The surface this nanobody covers, on a toxin from Hyphomicrobiales, is mostly helical, with a stretch of strand along one edge. It mixes aromatic and small hydrophobic side chains with charged ones. All structures and effects on binding described here are computed estimates, untested at the bench.

Target sequence: MRVRLSAAARRDLSGIWTYSAKRWNEAQADRYVRLFAESFDGLARGSLKGRSADDIRTGYFKLAVGSHLVFYRMGTAGVIEVVRILHKRMDIDRHL

Starting nanobody: EVQLVESGGGLVQAGGSLRLSCVASGISLKGYLVAWYRQPPGNERDWVATIVTSQAYPADSVKGRFTVSRDNAKNTLYLQMNSLEPEDTATYYCWDLYHQIWGQGTLVTVSS

Computed backbone of the complex, before any changes:
């Protein structure tokens, strides 16, 4: 399978980098963002699976990565579509 | 098809300068996270620098010597490398996290 990020999810990752670099440092921001790259590879290979997020949006899944949740859905042609990447403490329904 | 193509590598004397280019096709680099990494011979791939929106963030090991920039009109990421040292010898890659794509790399060799 293949993983594809929405425009919103790409912006979410950019914000995560900037926040992490400011809070800690740039090297830690790189390491943290690479956790998401590893999770996308895991989803694509089938070695990772998220839990159902149907209680929030029908057909959505969520995967915990660090302090964030990766929200994704199964798209067409074997594509996994990452829709948003939101902090665990966010109001997910409002932001999803 | 999404592709990243690095160029500008070569042999350079210590203390010299080199500018690498990464041309993207099939995606826009504008306003999103793109990074440079390098892989020294026989070693793991190391992070070099990241650009987020318009802000560049170099690694400590290259801060002050390397500059990252982006030309949105040409959809191209640049790495300006100054004061090169033999330990900068590596294959340099640009990387698009969002599509999980690496370029094929461009070799930089810094001789003593």
């Amino acid at each position: 399978m293949r993983v594809r990020l929405s425009a919103a999810a790409r912006r979410d990752l950019s914000g995560i980098w900037t926040y992490s670099a400011k809070r800690w440092n740039e090297a830690q921001a790189d390491r943290y963002v690479r956790l998401f790259a590893e999770s996308f590879d895991g989803l694509a290979r089938g070695s990772l699976k998220g839990r159902s997020a149907d209680d929030i949006r029908t057909g959505y899944f969520k995967l915990a990565v660090g302090s964030h949740l990766v929200f994704y859905r199964m798209g067409t042609a074997g594509v996994i579509e990452v829709v948003r990447i939101l902090h665990k403490r966010m109001d997910i329904d409002r932001h999803l | 098809e999404v592709q990243l193509v690095e160029s500008g590598g070569g042999l350079v004397q210590a203390g010299g300068s080199l500018r690498l280019s990464c041309v993207a096709s099939g995606i826009s680099l504008k306003g999103y996270l793109v990074a440079w990494y390098r892989q020294p011979p026989g070693n793991e791939r190391d992070w070099v620098a990241t650009i987020v929106t318009s802000q560049a963030y170099p690694a400590d090991s290259v801060k002050g010597r390397f500059t990252v920039s982006r030309d949105n009109a040409k959809n191209t990421l640049y790495l300006q490398m100054n004061s090169l040292e033999p330990e900068d010898t590596a294959t340099y890659y640009c990387w698009d996290l969002y599509h999980q794509i690496w370029g094929q790399g461009t070799l930089v060799t810094v001789s003593s």

Numbering runs sequentially along each chain and follows no antibody scheme. At the start, binder residues Leu33 (CDR1), Trp47 (framework), and Thr50, Val52 and Tyr57 (CDR2) gather around the target's Trp17. Framework Tyr37 hydrogen-bonds to target Asp30, while CDR3 reaches target Leu5, Leu13, Val33, Ala37 and Phe40. Each candidate is compared with the parent sequence, the best design up to that point.

With Thr50→Val in CDR2, predicted binding is severely compromised. Threonine rests against target Trp17, but the variant yields no reliable bound structure. Valine is nearly the same shape, so the hydroxyl may matter, although the contacts do not show how.

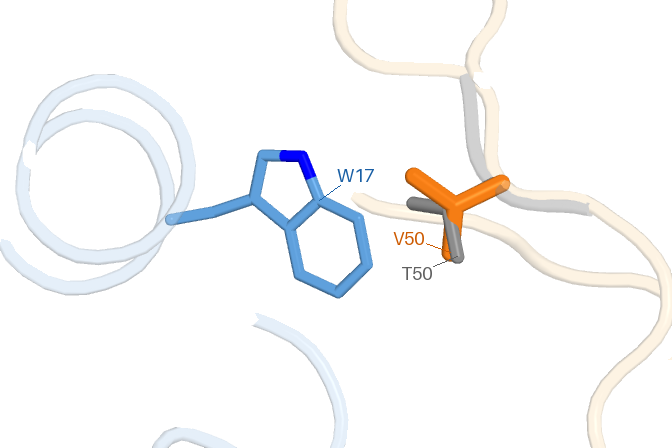
Thr50→Val overlaid on the parent's pose beside target Trp17, with the old side chain gray, the new one orange and target residues blue. These views use one predicted model apiece and draw its polar contacts as dashes; the discussion ignores those that don't recur across predictions.

Gln100→Ile in CDR3 improves predicted affinity. Glutamine lies against target Phe40, whereas isoleucine settles against Asp41. Binder Tyr37 also gains packing on target Asp30, and Leu97 loses Ala37. A nonpolar side chain may suit the hydrophobic neighborhood, though the new contact alone hardly explains the gain. Ile100 is carried forward.

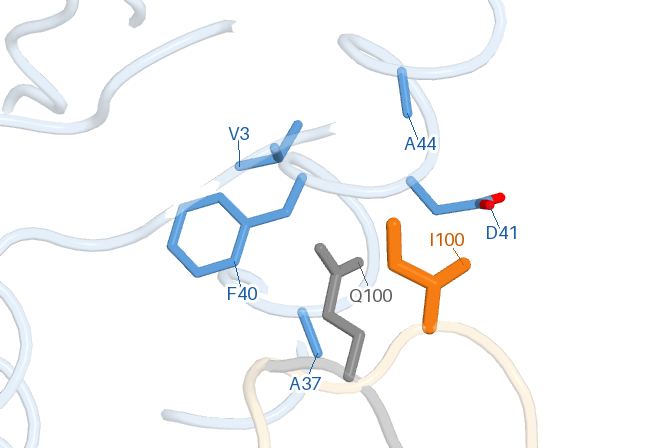
Gln100→Ile with target Val3, Ala37, Phe40, Asp41 and Ala44.

Leu97→Val, also in CDR3, probably leaves the binder holding the target more tightly. Leucine touches target Val33, while valine nestles among Leu13, Ala37 and Phe40. The shorter side chain seems to seat the loop better: binder Leu33 and Trp95 take over Val33, and Asp96 forms a salt bridge with target Arg10, which Tyr98 leaves. Val97 joins the parent sequence.

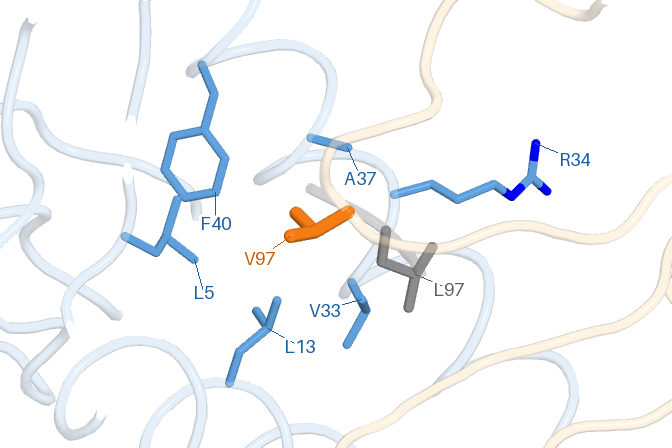
Leu97→Val among target Leu13, Val33, Ala37 and Phe40.

For Gly31→Val/Tyr57→Phe/Val97→Asp/Tyr98→Val, modeled binding strength is far below the parent's, with no dependable pose. In the parent, Gly31 grazes target Ser14, Tyr57 lies on Trp17 and Glu26, and Tyr98 meets Arg4 and Leu5. Putting a charge into the hydrophobic patch around Val97 is a plausible culprit, but no mutation is isolated.

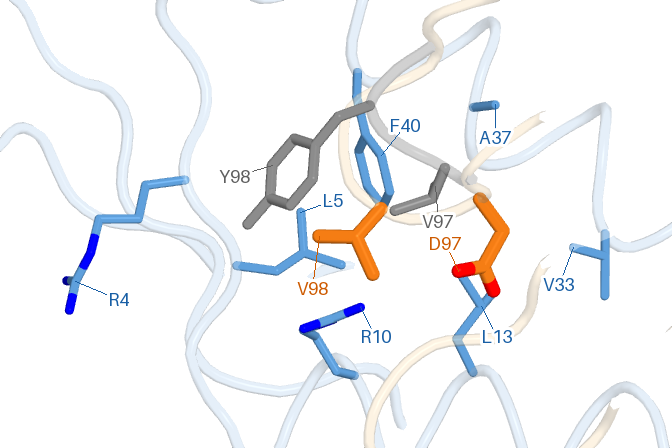
Val97→Asp and Tyr98→Val overlaid on the parent's pose, near target Arg4, Leu5, Leu13, Ala37 and Phe40.

The Tyr32→Phe/Leu33→Phe/Thr50→Val/Asp96→Lys candidate is expected to bind much more weakly, and no convincing complex emerges. Binder Tyr32 and Asp96 both contact target Arg10 in the parent, so lysine would swap a salt bridge for likely repulsion. The set also includes Thr50→Val, already damaging alone, so blame cannot be assigned.

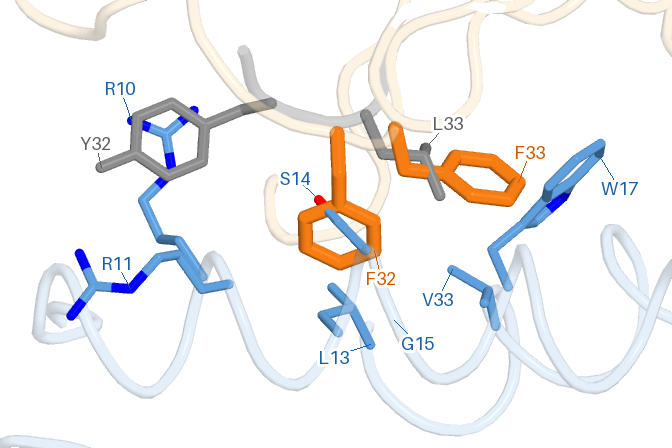
Tyr32→Phe and Leu33→Phe overlaid on the parent's pose, near target Arg10, Ser14, Trp17 and Val33.

For Leu33→Phe on its own, the prediction is sharply weakened binding. The ring keeps leucine's contacts with target Trp17 and Val33, but packing replaces the backbone hydrogen bond to Ser14. Binder Ser28 and Asp96 lose their polar links to target Arg10, and Val97 loses Ala37. New contacts from Tyr98 and Ile100 do not compensate, suggesting that the larger ring disturbs this arrangement of loops.

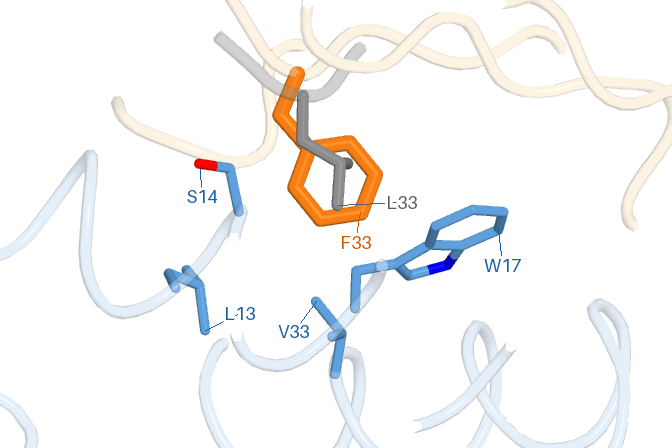
Leu33→Phe against target Leu13, Ser14, Trp17 and Val33.

If Val97→Ala is made, predicted binding suffers. Alanine only brushes target Leu13, giving up Ala37 and Phe40. Binder Tyr98 finds hydrogen bonds to target Arg10 and Ser14, but those from Ser28 and Leu33 disappear, as does the Asp96 salt bridge. In this pose, valine's bulk appears useful.

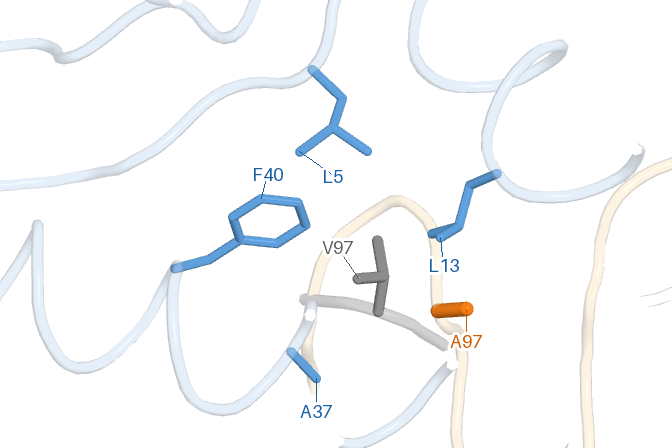
Val97→Ala with target Leu5, Leu13, Ala37 and Phe40.

Tyr98→Phe in CDR3 lowers computed affinity. Tyrosine packs against target Arg4 and Leu5 and hydrogen-bonds to the Leu5 backbone. Phenylalanine lacks the hydroxyl and lies instead among Leu5, Arg10 and Leu13. The missing bond may account for the drop in this parent, which stays unchanged.

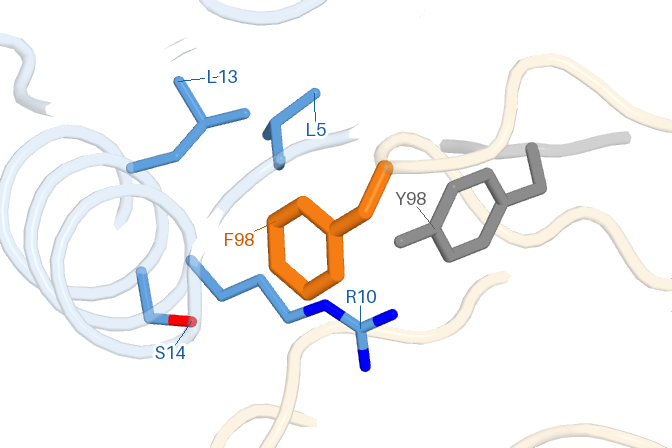
Tyr98→Phe near target Leu5, Arg10, Leu13 and Ser14, with the parent overlaid on the new pose.

Tyr32→Asp/Thr50→Val/Tyr57→Ser/Val97→Ile probably leaves the binder gripping far less tightly, and the complex cannot be modeled with confidence. The mutations remove the rings that lie against target Arg10 and Trp17 and enlarge the residue facing Leu13. With Thr50→Val present again, the result says little about the others.

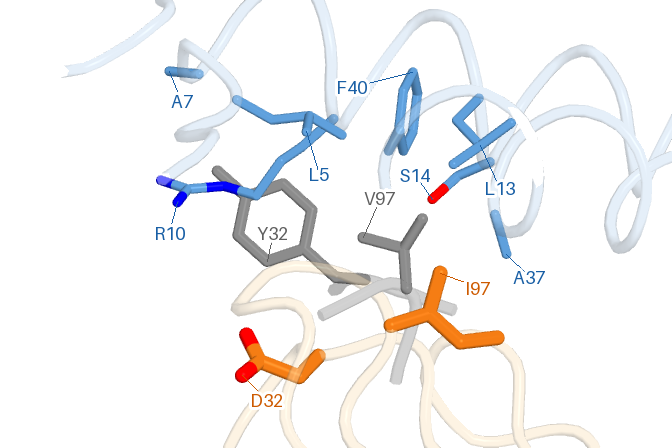
Val97→Ile and Tyr32→Asp near target Arg10, Leu13, Ala37 and Phe40.

With Tyr57→Asp in CDR2, predicted binding strength falls far below the parent's, and no trustworthy pose remains. Tyrosine spreads over target Trp17 and Glu26. Aspartate would remove that broad surface and bring a negative charge near the glutamate, either of which could be costly.

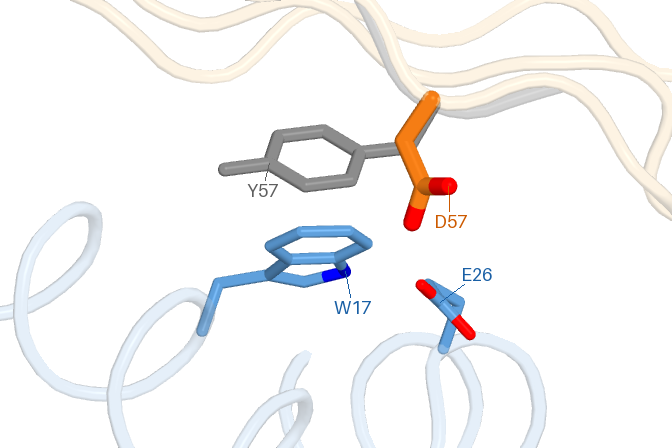
Tyr57→Asp overlaid on the parent's pose beside target Trp17 and Glu26.

The Tyr32→Gly/Leu33→Phe/Thr53→Asn/Tyr98→Phe candidate is expected to bind more strongly than the parent. The pose shifts. Gly32 gives up target Arg10, and Phe98 moves from Arg4 and Leu5 to lie against it. Phe33 spans Leu13, Ser14, Trp17 and Val33, while Asn53 hydrogen-bonds to Thr18, where threonine had no lasting contact. Binder Ile100 gains target Val3 and Phe40, though Ser28 and Asp96 release Arg10.

Both phenylalanines were unfavorable alone, so context matters. Perhaps removing Tyr32 makes room for the new arrangement, but no single mutation can take the credit. All four are carried forward.

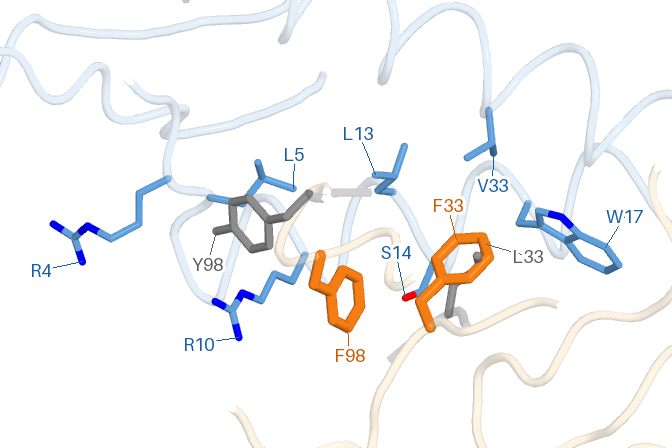
Leu33→Phe and Tyr98→Phe with target Leu5, Arg10, Leu13, Ser14, Trp17 and Val33.

For Thr50→Tyr, the forecast is much weaker binding. The large ring abandons target Trp17 for Asp30 and Arg34. Binder Tyr37 loses its packing on Asp30, and Asn53 its bond to Thr18. Together with the valine result, this suggests that position 50 needs both small size and polarity.

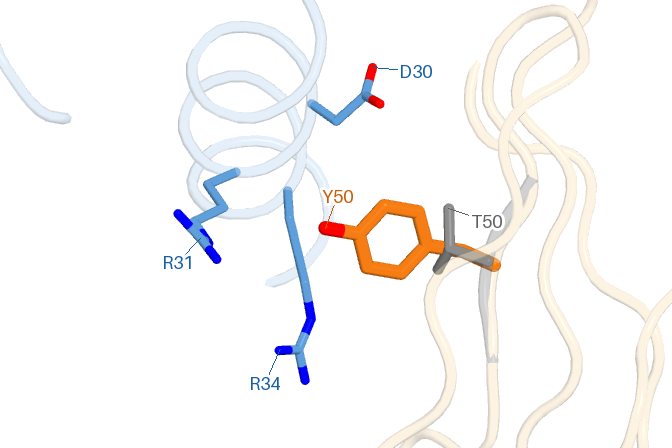
Thr50→Tyr near target Asp30, Arg31 and Arg34, with the parent overlaid on the new pose.

If Ile100→Val is made, modeled binding weakens. In this parent, isoleucine reaches both target Val3 and Phe40, while valine keeps only Phe40. The extra carbon seems to help bridge strand and helix, and Ile100 stays.

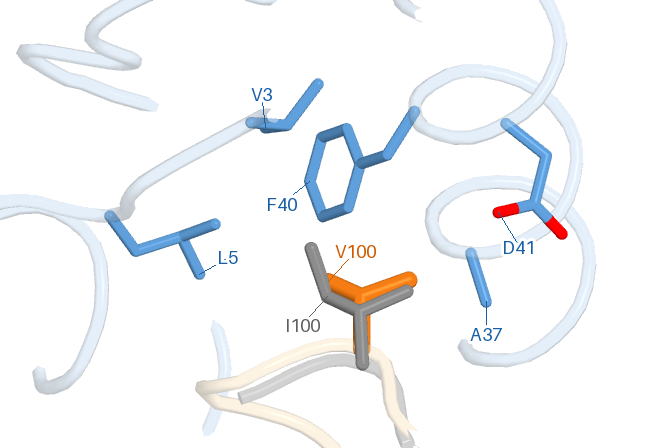
Ile100→Val with target Val3, Leu5 and Phe40.

Trp95→Gln in CDR3 leaves predicted affinity about where it is. Tryptophan leans on target Arg34 and Ala37, whereas glutamine scarcely reaches Ala37. Binder Ile100 picks up target Leu5. The big ring apparently contributes little that cannot be made up elsewhere, but with no gain, the parent keeps it.

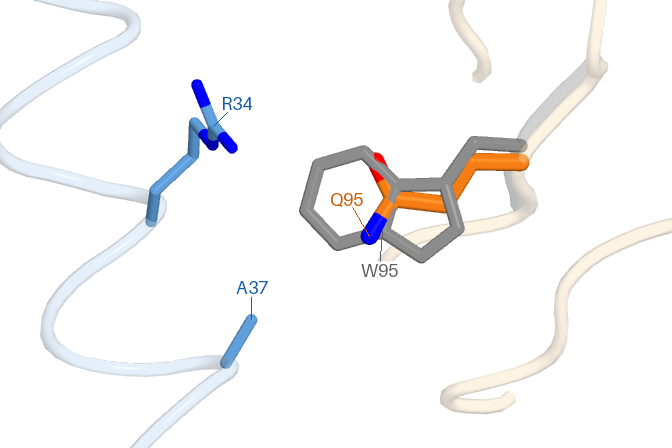
Trp95→Gln beside target Arg34 and Ala37.

Val97→Ala, tried on the current parent, probably leaves the binder more tightly bound. Since the pose shifted, valine only skims target Leu13 and Val33, and alanine is similarly light on Leu5 and Leu13. Binder Ile100 gains target Leu5, while Trp95 loses Arg34. The mutation that hurt earlier now has little packing to sacrifice, and may let the loop settle closer to the strand. Ala97 is carried forward.

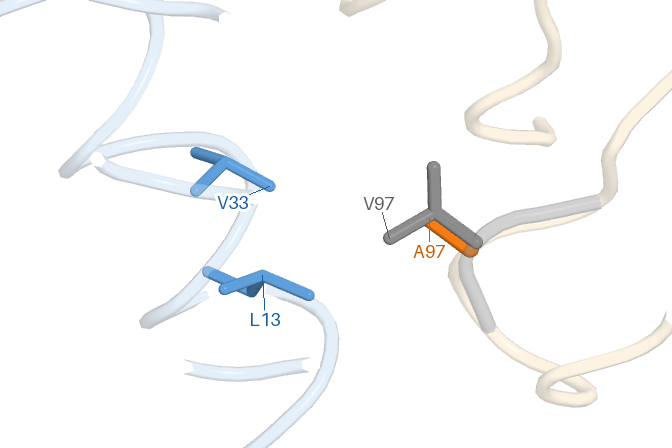
Val97→Ala near target Leu13 and Val33.

With Asn53→Leu in CDR2, computed binding strength is roughly level with the parent's. Leucine trades the hydrogen bond to target Thr18 for packing on Ser14 and Thr18, apparently an even exchange. Asn53 stays.

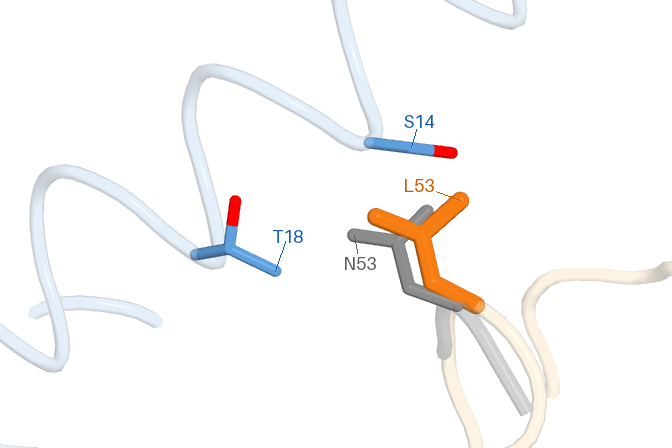
Asn53→Leu beside target Ser14 and Thr18.

The Asn53→Ser candidate is expected to bind about as well as the parent. Serine makes only glancing contact with target Ser14 and Thr18, and binder His99 gains a hydrogen bond to Arg10. As with leucine, the bond to Thr18 looks dispensable, and the parent is retained.

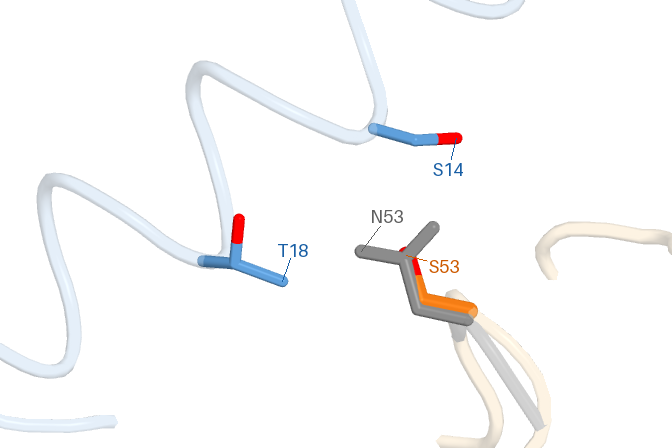
Asn53→Ser beside target Ser14 and Thr18.

The best design overall carries Tyr32→Gly/Leu33→Phe/Thr53→Asn/Leu97→Ala/Tyr98→Phe/Gln100→Ile. It is predicted to bind far better than the starting nanobody, with a confidently modeled interface.

Final sequence: EVQLVESGGGLVQAGGSLRLSCVASGISLKGGFVAWYRQPPGNERDWVATIVNSQAYPADSVKGRFTVSRDNAKNTLYLQMNSLEPEDTATYYCWDAFHIIWGQGTLVTVSS

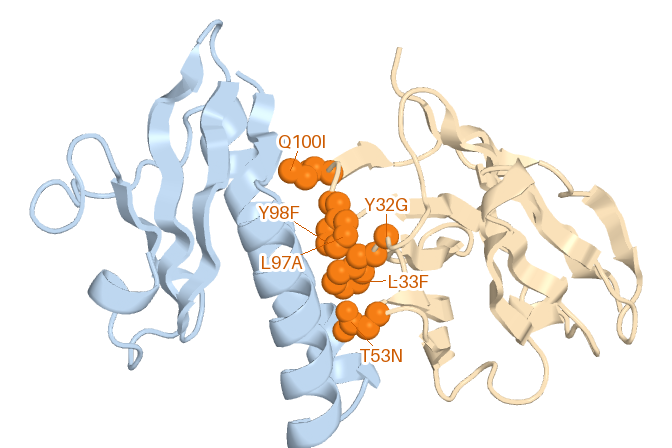
The final complex, with the target pale blue, the binder pale orange and side chains that differ from the start as orange spheres.

The predictions favor a binder that surrounds target Trp17, with a small polar threonine at 50, a broad tyrosine at 57, and Val52 and Phe33 alongside. Framework Tyr37 and Trp47 cover the helix around target Asp30, though neither was mutated. In CDR3, the preference is for a hydrophobic residue at 100 long enough to reach target Val3, Leu5 and Phe40, and a small nonpolar one at 97, with alanine ahead in the final pose. Phe33 and Phe98, the latter lying on target Arg10, are favored only as part of the set that includes Gly32 and Asn53. Positions 53 and 95 tolerate the substitutions tried.

The models argue against valine or tyrosine at 50, aspartate at 57 and shortening Ile100. They also caution against assuming that a mutation's effect at 33, 97 or 98 will hold once its neighbors change and the pose moves.